# A nanobody against a DUF6894 domain-containing protein

The target, a DUF6894 domain-containing protein from Sphingomonadales: MARFYFHIFNDETTIDEEGQELPDLAAAREAAVEAARELVCESVKKGHLNLDHRIEITGEGNARLMTVTFREAFTLTG

The starting nanobody, numbered sequentially along its chain: QVQLQESGGGLVQAGGSLKLSCTASGLTLRITYLGWFRQIARKKREFVASIYIRGGYTNYLDSVKGRFIISRDDAKNTLYLQMNSLKPEDTAVYYCAAIGFRLIGNTLHFDDYWGQGTQVTVSS

Computed backbone of the complex, before any changes:
Amino acid sequence: MARFYFHIFNDETTIDEEGQELPDLAAAREAAVEAARELVCESVKKGHLNLDHRIEITGEGNARLMTVTFREAFTLTG
Amino acid sequence: QVQLQESGGGLVQAGGSLKLSCTASGLTLRITYLGWFRQIARKKREFVASIYIRGGYTNYLDSVKGRFIISRDDAKNTLYLQMNSLKPEDTAVYYCAAIGFRLIGNTLHFDDYWGQGTQVTVSS
Repeated sequence: MARFYFHIFNDETTIDEEGQELPDLAAAREAAVEAARELVCESVKKGHLNLDHRIEITGEGNARLMTVTFREAFTLTG
Repeated sequence: QVQLQESGGGLVQAGGSLKLSCTASGLTLRITYLGWFRQIARKKREFVASIYIRGGYTNYLDSVKGRFIISRDDAKNTLYLQMNSLKPEDTAVYYCAAIGFRLIGNTLHFDDYWGQGTQVTVSS
């Protein structure tokens, strides 16, 4: 178990000050990918999408662990 | 509401096998983690095995790797732990656990769900 923080950078910046105890970084990534997909859906409903928007996962002491971009949360073709 | 209930524990001889079940109700599409933990008397709960909903990846405590197999049956909303080649040091209360999340506005919120536990006792 370790504490992970999920910062969301879309049309606004939302810093996670509370964090969450999770088993490992893989669990944190699964949550971030699913959240990014929801945020993508909301943007598409409003008629826009910025694929460079992202969720940043940090650990204790603001250690940068991973970035999940909206682009990588799904498969884009066409 | 997510509710978890374990079954399948009991007394078994060393070298034997047991299969634990965890029946879940109220599971949402927003579960990021399903797993088994165990608590040996007077110790903290320790991770045993996990399976991730999206990728189906499994992970195991090193001391159980190759002996325990985690699986799930989505049709029955059931998580399993097949325990083979059991040793006395595997004696513990085994807990099913889930971690769900909710996106509220622009903030992630997480919830932990635990079963009541099932006793596994391995005699030498």

Every structure and binding effect here comes from computational prediction rather than a laboratory test.

## CDR3 and the target's sheet

In round one, N106K + L108I presumably makes the binder far inferior to the starting design. Its Asn106 hydrogen-bonds to the target's Asn10 and Thr14, while its Leu108 rests on target Phe6 and Ala35, between strand and helix. With the substitutions, no reliable bound arrangement emerges, so we cannot tell which is responsible.

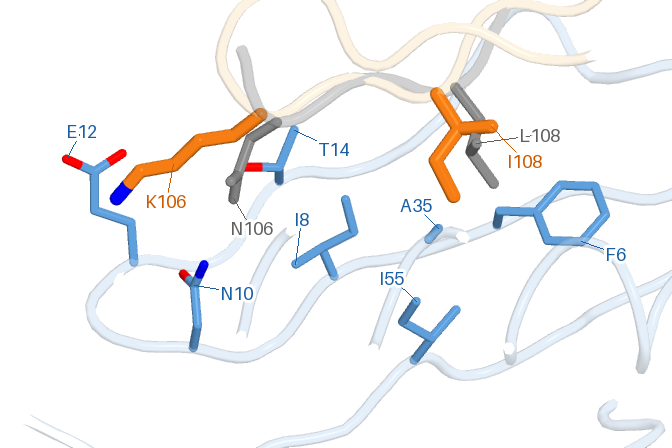
N106K + L108I near target Phe6, Asn10, Thr14 and Ala35, with old side chains gray, new ones orange and target residues blue. These views use one predicted model apiece and draw its polar contacts as dashes; the text follows the consensus of the predictions, so the two can differ.

## CDR1, CDR2 and the start of the helix

With Y33W + D112N in round two, the binder is predicted to bind about as well as before. Tryptophan covers the target's Pro23 as tyrosine did, and the binder's Asn112 gives up only a marginal contact with target Gln20. We keep the starting design.

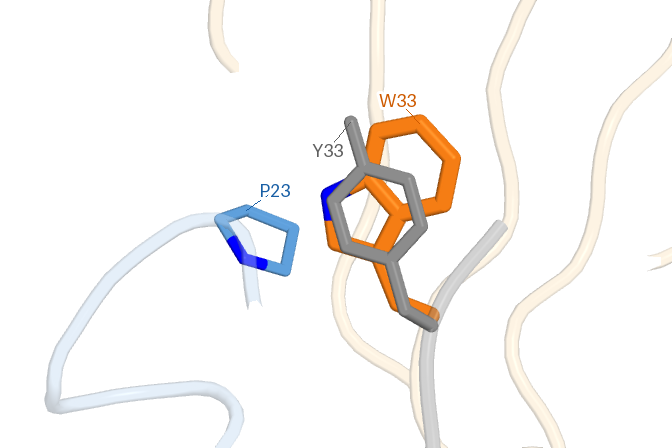
Y33W beside target Pro23.

Round three, Y33L + Y52I, is likely beneficial for binding. The binder's Leu33 still meets target Pro23. In CDR2, Ile52 loses tyrosine's hydrogen bond to target Asp24 but stays against Ala26, Ala27 and Glu30, and the binder's Arg54 gains a salt bridge to that glutamate. Perhaps smaller side chains let the loops settle against the helix. This becomes the best design so far.

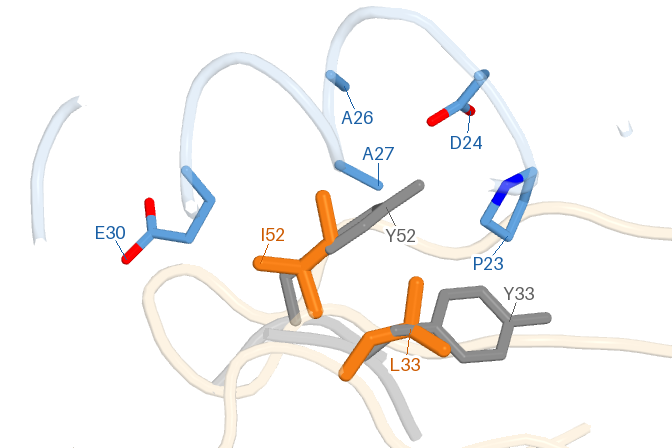
Y52I + Y33L with target Pro23, Asp24, Ala26, Ala27 and Glu30.

Round four brings L33F + Y57N, a weaker predicted hit than the best design so far. Phenylalanine keeps the contact with target Pro23, but the binder's Asn57 loses tyrosine's hydrogen bond to target Asp24 and only grazes Ala26. The new salt bridge from binder Arg54 also disappears. These losses may explain the decline.

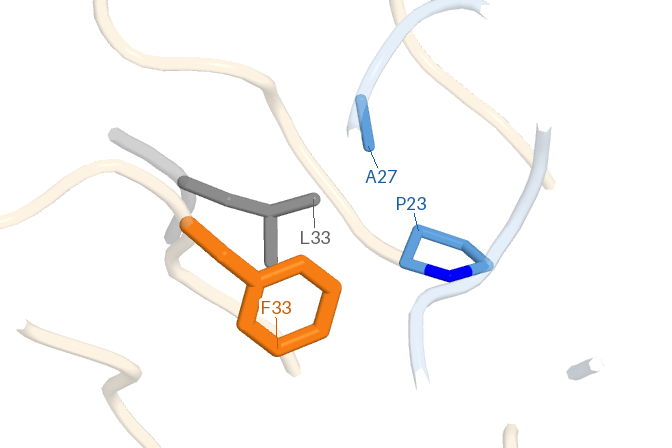
L33F near target Pro23 and Ala27.

## Between helix and sheet

In round five, T32G + L108V presumably makes the binder far inferior. Glycine removes the side chain that lay on target Glu30 and Ala31, and the shorter Val108 leaves target Phe6, just brushing Ile8 and Ala35. The binder's Arg30 and Arg54 each lose a salt bridge too. Both substitutions plausibly leave gaps.

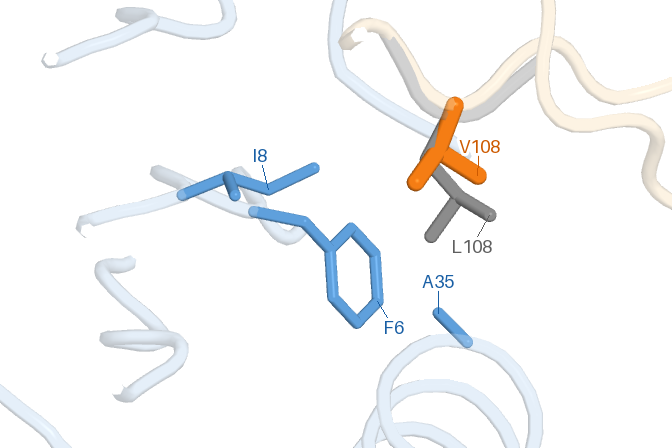
L108V among target Phe6, Ile8 and Ala35.

With I52E + L108Q in round six, the binder is expected to bind far worse. The prediction finds no dependable placement, leaving no new contacts to inspect. Chemically, we might suspect both changes: glutamate brings negative charge toward target Glu30, and glutamine puts a polar group against target Phe6 and Ala35.

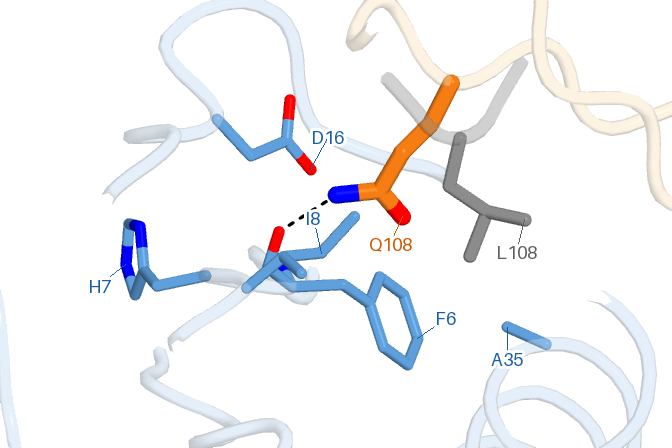
L108Q near target Phe6, Ile8 and Ala35.

Round seven, N59P + L108Y, is likely very detrimental. The binder's Pro59 trades a hydrogen bond to target Asp24 for contact with Pro23. Its Tyr108 leaves target Phe6 and reaches Ile8, Glu38 and Leu39 while still touching Ala35. A wider reach need not mean a better fit, and we keep the round-three design.

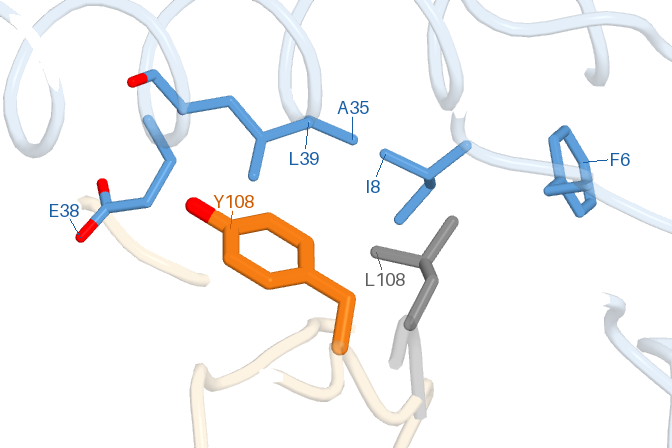
L108Y with target Phe6, Ile8, Ala35, Glu38 and Leu39.

## Along the helix and the neighboring strand

Round eight brings T32L + D112E, a much stronger predicted hit. The binder's Leu32 lies on target Glu30 and Ala31, as threonine did, and its Glu112 hydrogen-bonds to target Gln20, as aspartate did in the round-three design. Unchanged partners do little to explain the gain. Leucine may cover the helix more fully, or glutamate may reach more comfortably. We carry both forward.

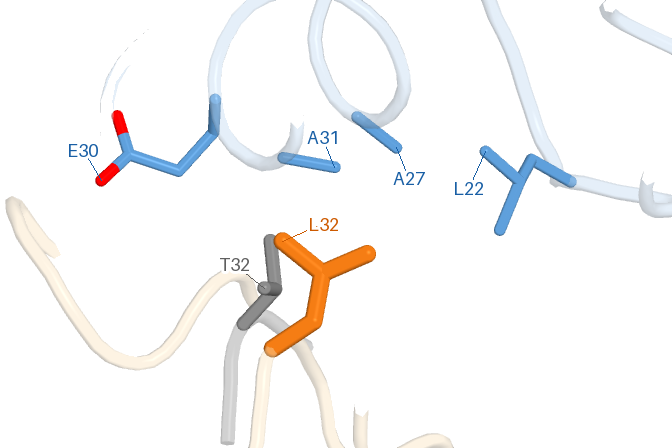
T32L near target Leu22, Ala27, Glu30 and Ala31.

In round nine, L103V + H109R presumably leaves the binder on par with the best design so far. Val103 keeps leucine's contacts with target Glu38 and Leu39, adding Ala35 and a backbone hydrogen bond to Glu38. Neither histidine nor arginine at binder position 109 engages the target consistently. The extra contacts bring no clear advantage, and the pair is not kept.

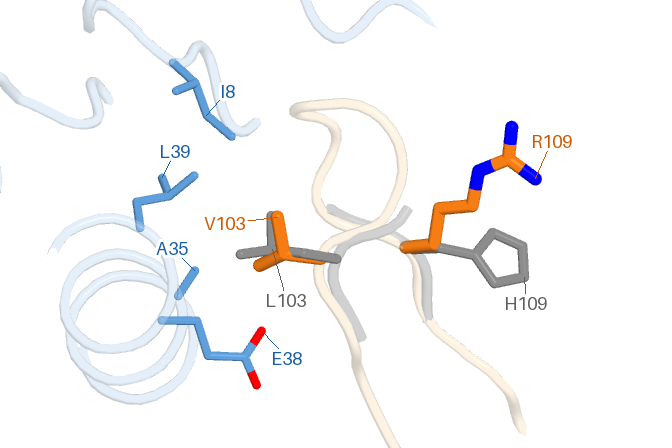
L103V + H109R with target Ile8, Ala35, Glu38 and Leu39.

With L103F + F110L in round ten, the binder is predicted to bind far worse. Its Phe103 adds target Ala35 to leucine's contacts. Its Leu110, however, gives up target Phe6 and Ala31, lying along Gln20 and Leu22 with a backbone hydrogen bond to Gln20. Binder Glu112 loses its own bond to that glutamine. The ring at 110 may be needed to span sheet and helix.

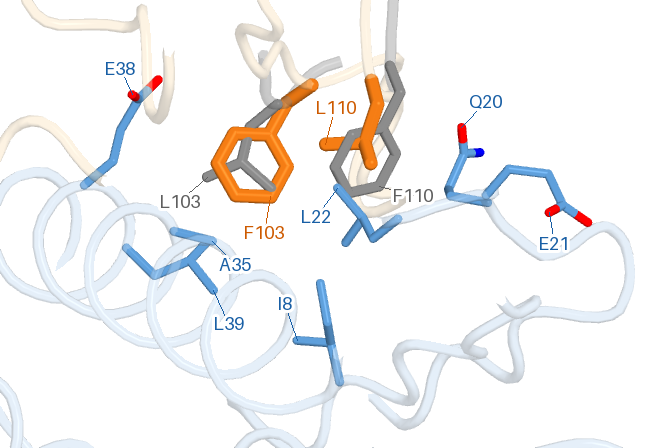
L103F + F110L with target Gln20, Leu22, Ala35, Glu38 and Leu39.

Round eleven, L32S + I52S, is likely very detrimental. The binder's Ser32 hardly reaches target Glu30 and Ala31. Its Ser52 hydrogen-bonds to target Glu30 but no longer covers Ala26 and Ala27. New polar contacts apparently cannot replace the lost nonpolar cover.

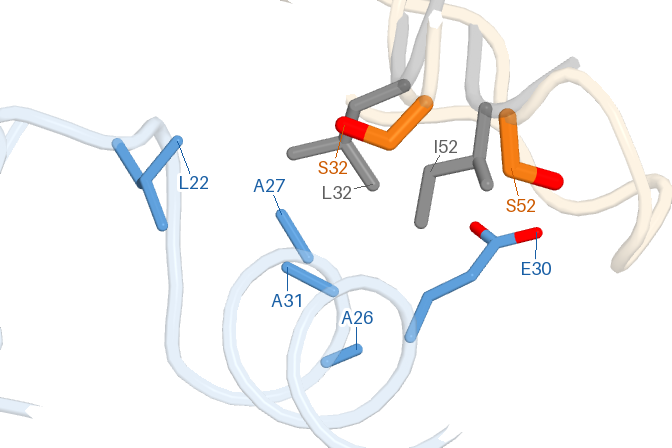
I52S + L32S facing target Ala26, Ala27, Glu30 and Ala31.

Round twelve brings L32V + F110S, a weaker predicted hit. The binder's Val32 holds target Glu30 but loses Ala31. Its Ser110 hydrogen-bonds to target Gln20, abandoning the ring's contacts with Phe6 and Ala31. Both positions thus withdraw from the same alanine, which may be part of the cost.

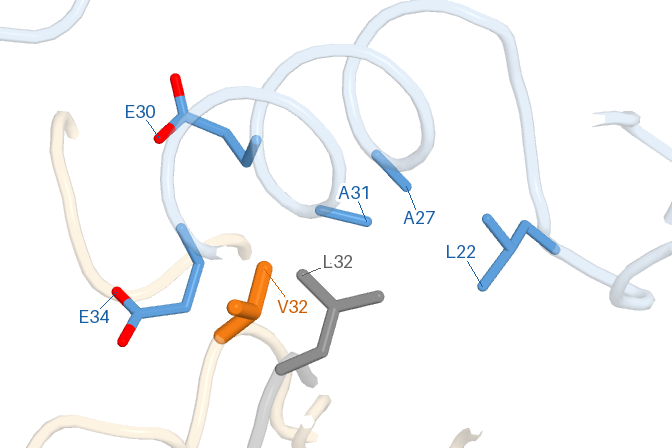
L32V near target Glu30 and Ala31.

In round thirteen, L32Q + L103F presumably makes the binder inferior. Its Gln32 keeps target Ala31 and hydrogen-bonds to the backbone of Ala27, but leaves Glu30. Its Phe103 adds target Ile8 and Ala35. The contacts alone do not explain the decline, though a polar group at 32 or a bulky ring at 103 could fit less well.

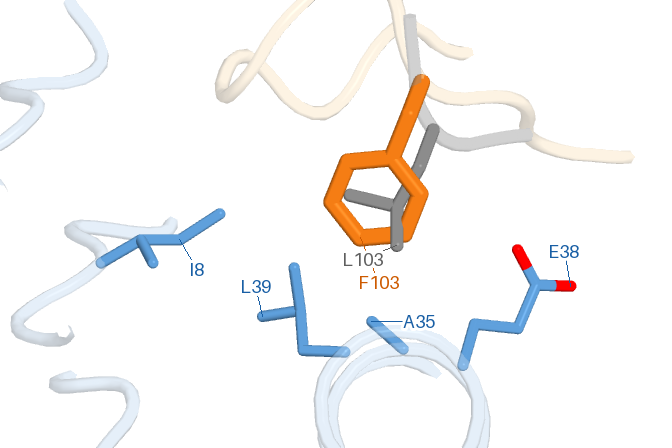
L103F among target Ile8, Ala35, Glu38 and Leu39.

With F101V + L103V in round fourteen, the binder is expected to bind better. Its Val101 touches target Glu34, as phenylalanine did. Its Val103 again adds target Ala35 and the backbone hydrogen bond to Glu38, and binder Leu108 now reaches target Ile8. Smaller side chains may let CDR3 sit more snugly. Since L103V was neutral alongside H109R, F101V may contribute, but it is never tested alone. This becomes the best design so far.

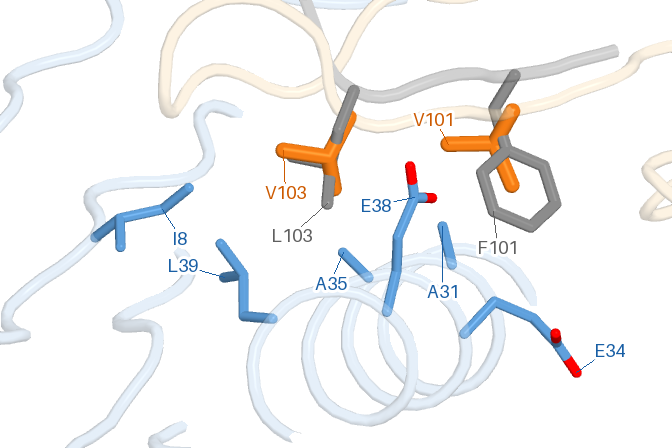
L103V + F101V along target Glu34, Ala35, Glu38 and Leu39.

## Charges around the helix

Round fifteen, R54K + R102S, is likely neutral for binding. The binder's Lys54 keeps arginine's salt bridge to target Glu34, loses the one to Glu30, and remains near the like-charged Arg37. Binder position 102 only skims target Glu38 with either side chain. The bridge to Glu30 seems dispensable here, and we keep the round-fourteen design.

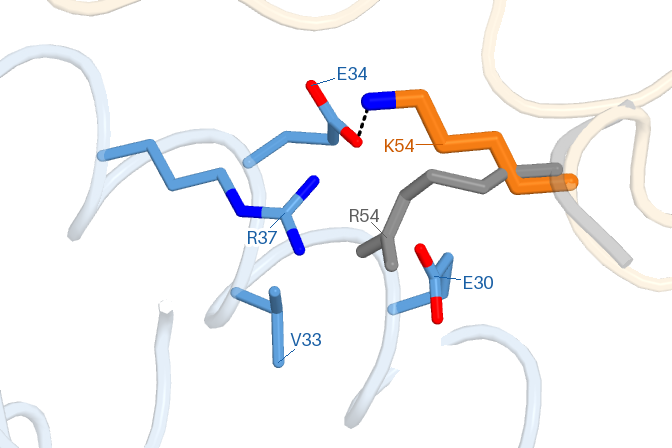
R54K near target Glu30, Glu34 and Arg37.

Round sixteen brings I52R + E112Q, a weaker predicted hit. The binder's Arg52 retains target Ala26 and Ala27, hydrogen-bonds to the Ala26 backbone and forms a salt bridge with Glu30. But binder Arg54 loses its bridge to Glu30, and Gln112 loses glutamate's hydrogen bond to target Gln20. The new ion pair may merely replace an existing one while another contact is lost.

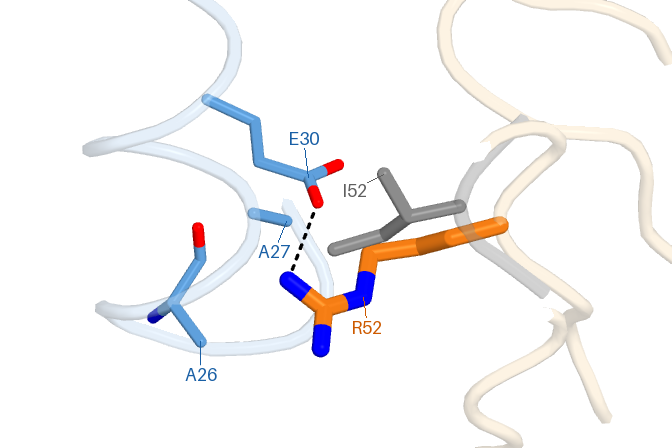
I52R beside target Ala26, Ala27 and Glu30.

## What this target wants from a binder

The best design overall comes from round fourteen and carries T32L + Y33L + Y52I + F101V + L103V + D112E. It is predicted to bind far better than the start, with a confidently modelled interface.

Its sequence: QVQLQESGGGLVQAGGSLKLSCTASGLTLRILLLGWFRQIARKKREFVASIIIRGGYTNYLDSVKGRFIISRDDAKNTLYLQMNSLKPEDTAVYYCAAIGVRVIGNTLHFDEYWGQGTQVTVSS

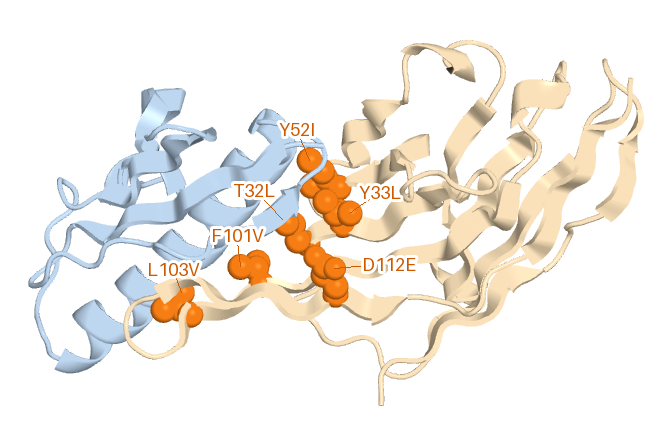
The whole final complex, with the target pale blue, the binder pale orange and side chains that differ from the start as orange spheres.

The predictions favor nonpolar cover along the target's alanine-rich helix. The binder's Ile52 lies over target Ala26 and Ala27, and its Leu32 over Glu30 and Ala31, while its Leu33 meets target Pro23 just before the helix. Farther along, compact valines at binder positions 101 and 103 face target Glu34, Ala35, Glu38 and Leu39.

Between helix and sheet, the predictions favor keeping the binder's Leu108 and Phe110, both against target Phe6 and Ala31. Every design replacing either fares worse, although each also carries another substitution.

Polar contacts surround this core. Binder Arg30 pairs with target Glu38, and arginine or lysine at binder position 54 with target Glu34. The binder's Asn59 hydrogen-bonds to target Asp24, its Asn106 to the target loop around Asn10 and Thr14, and its Glu112 to target Gln20.

With the same caution about paired substitutions, the predictions argue against small or polar residues at binder positions 32 and 110, polar or charged ones at 52, phenylalanine at 103, and reshaping Leu108. Above all, they favor preserving close nonpolar fit over trading it for an extra hydrogen bond or salt bridge.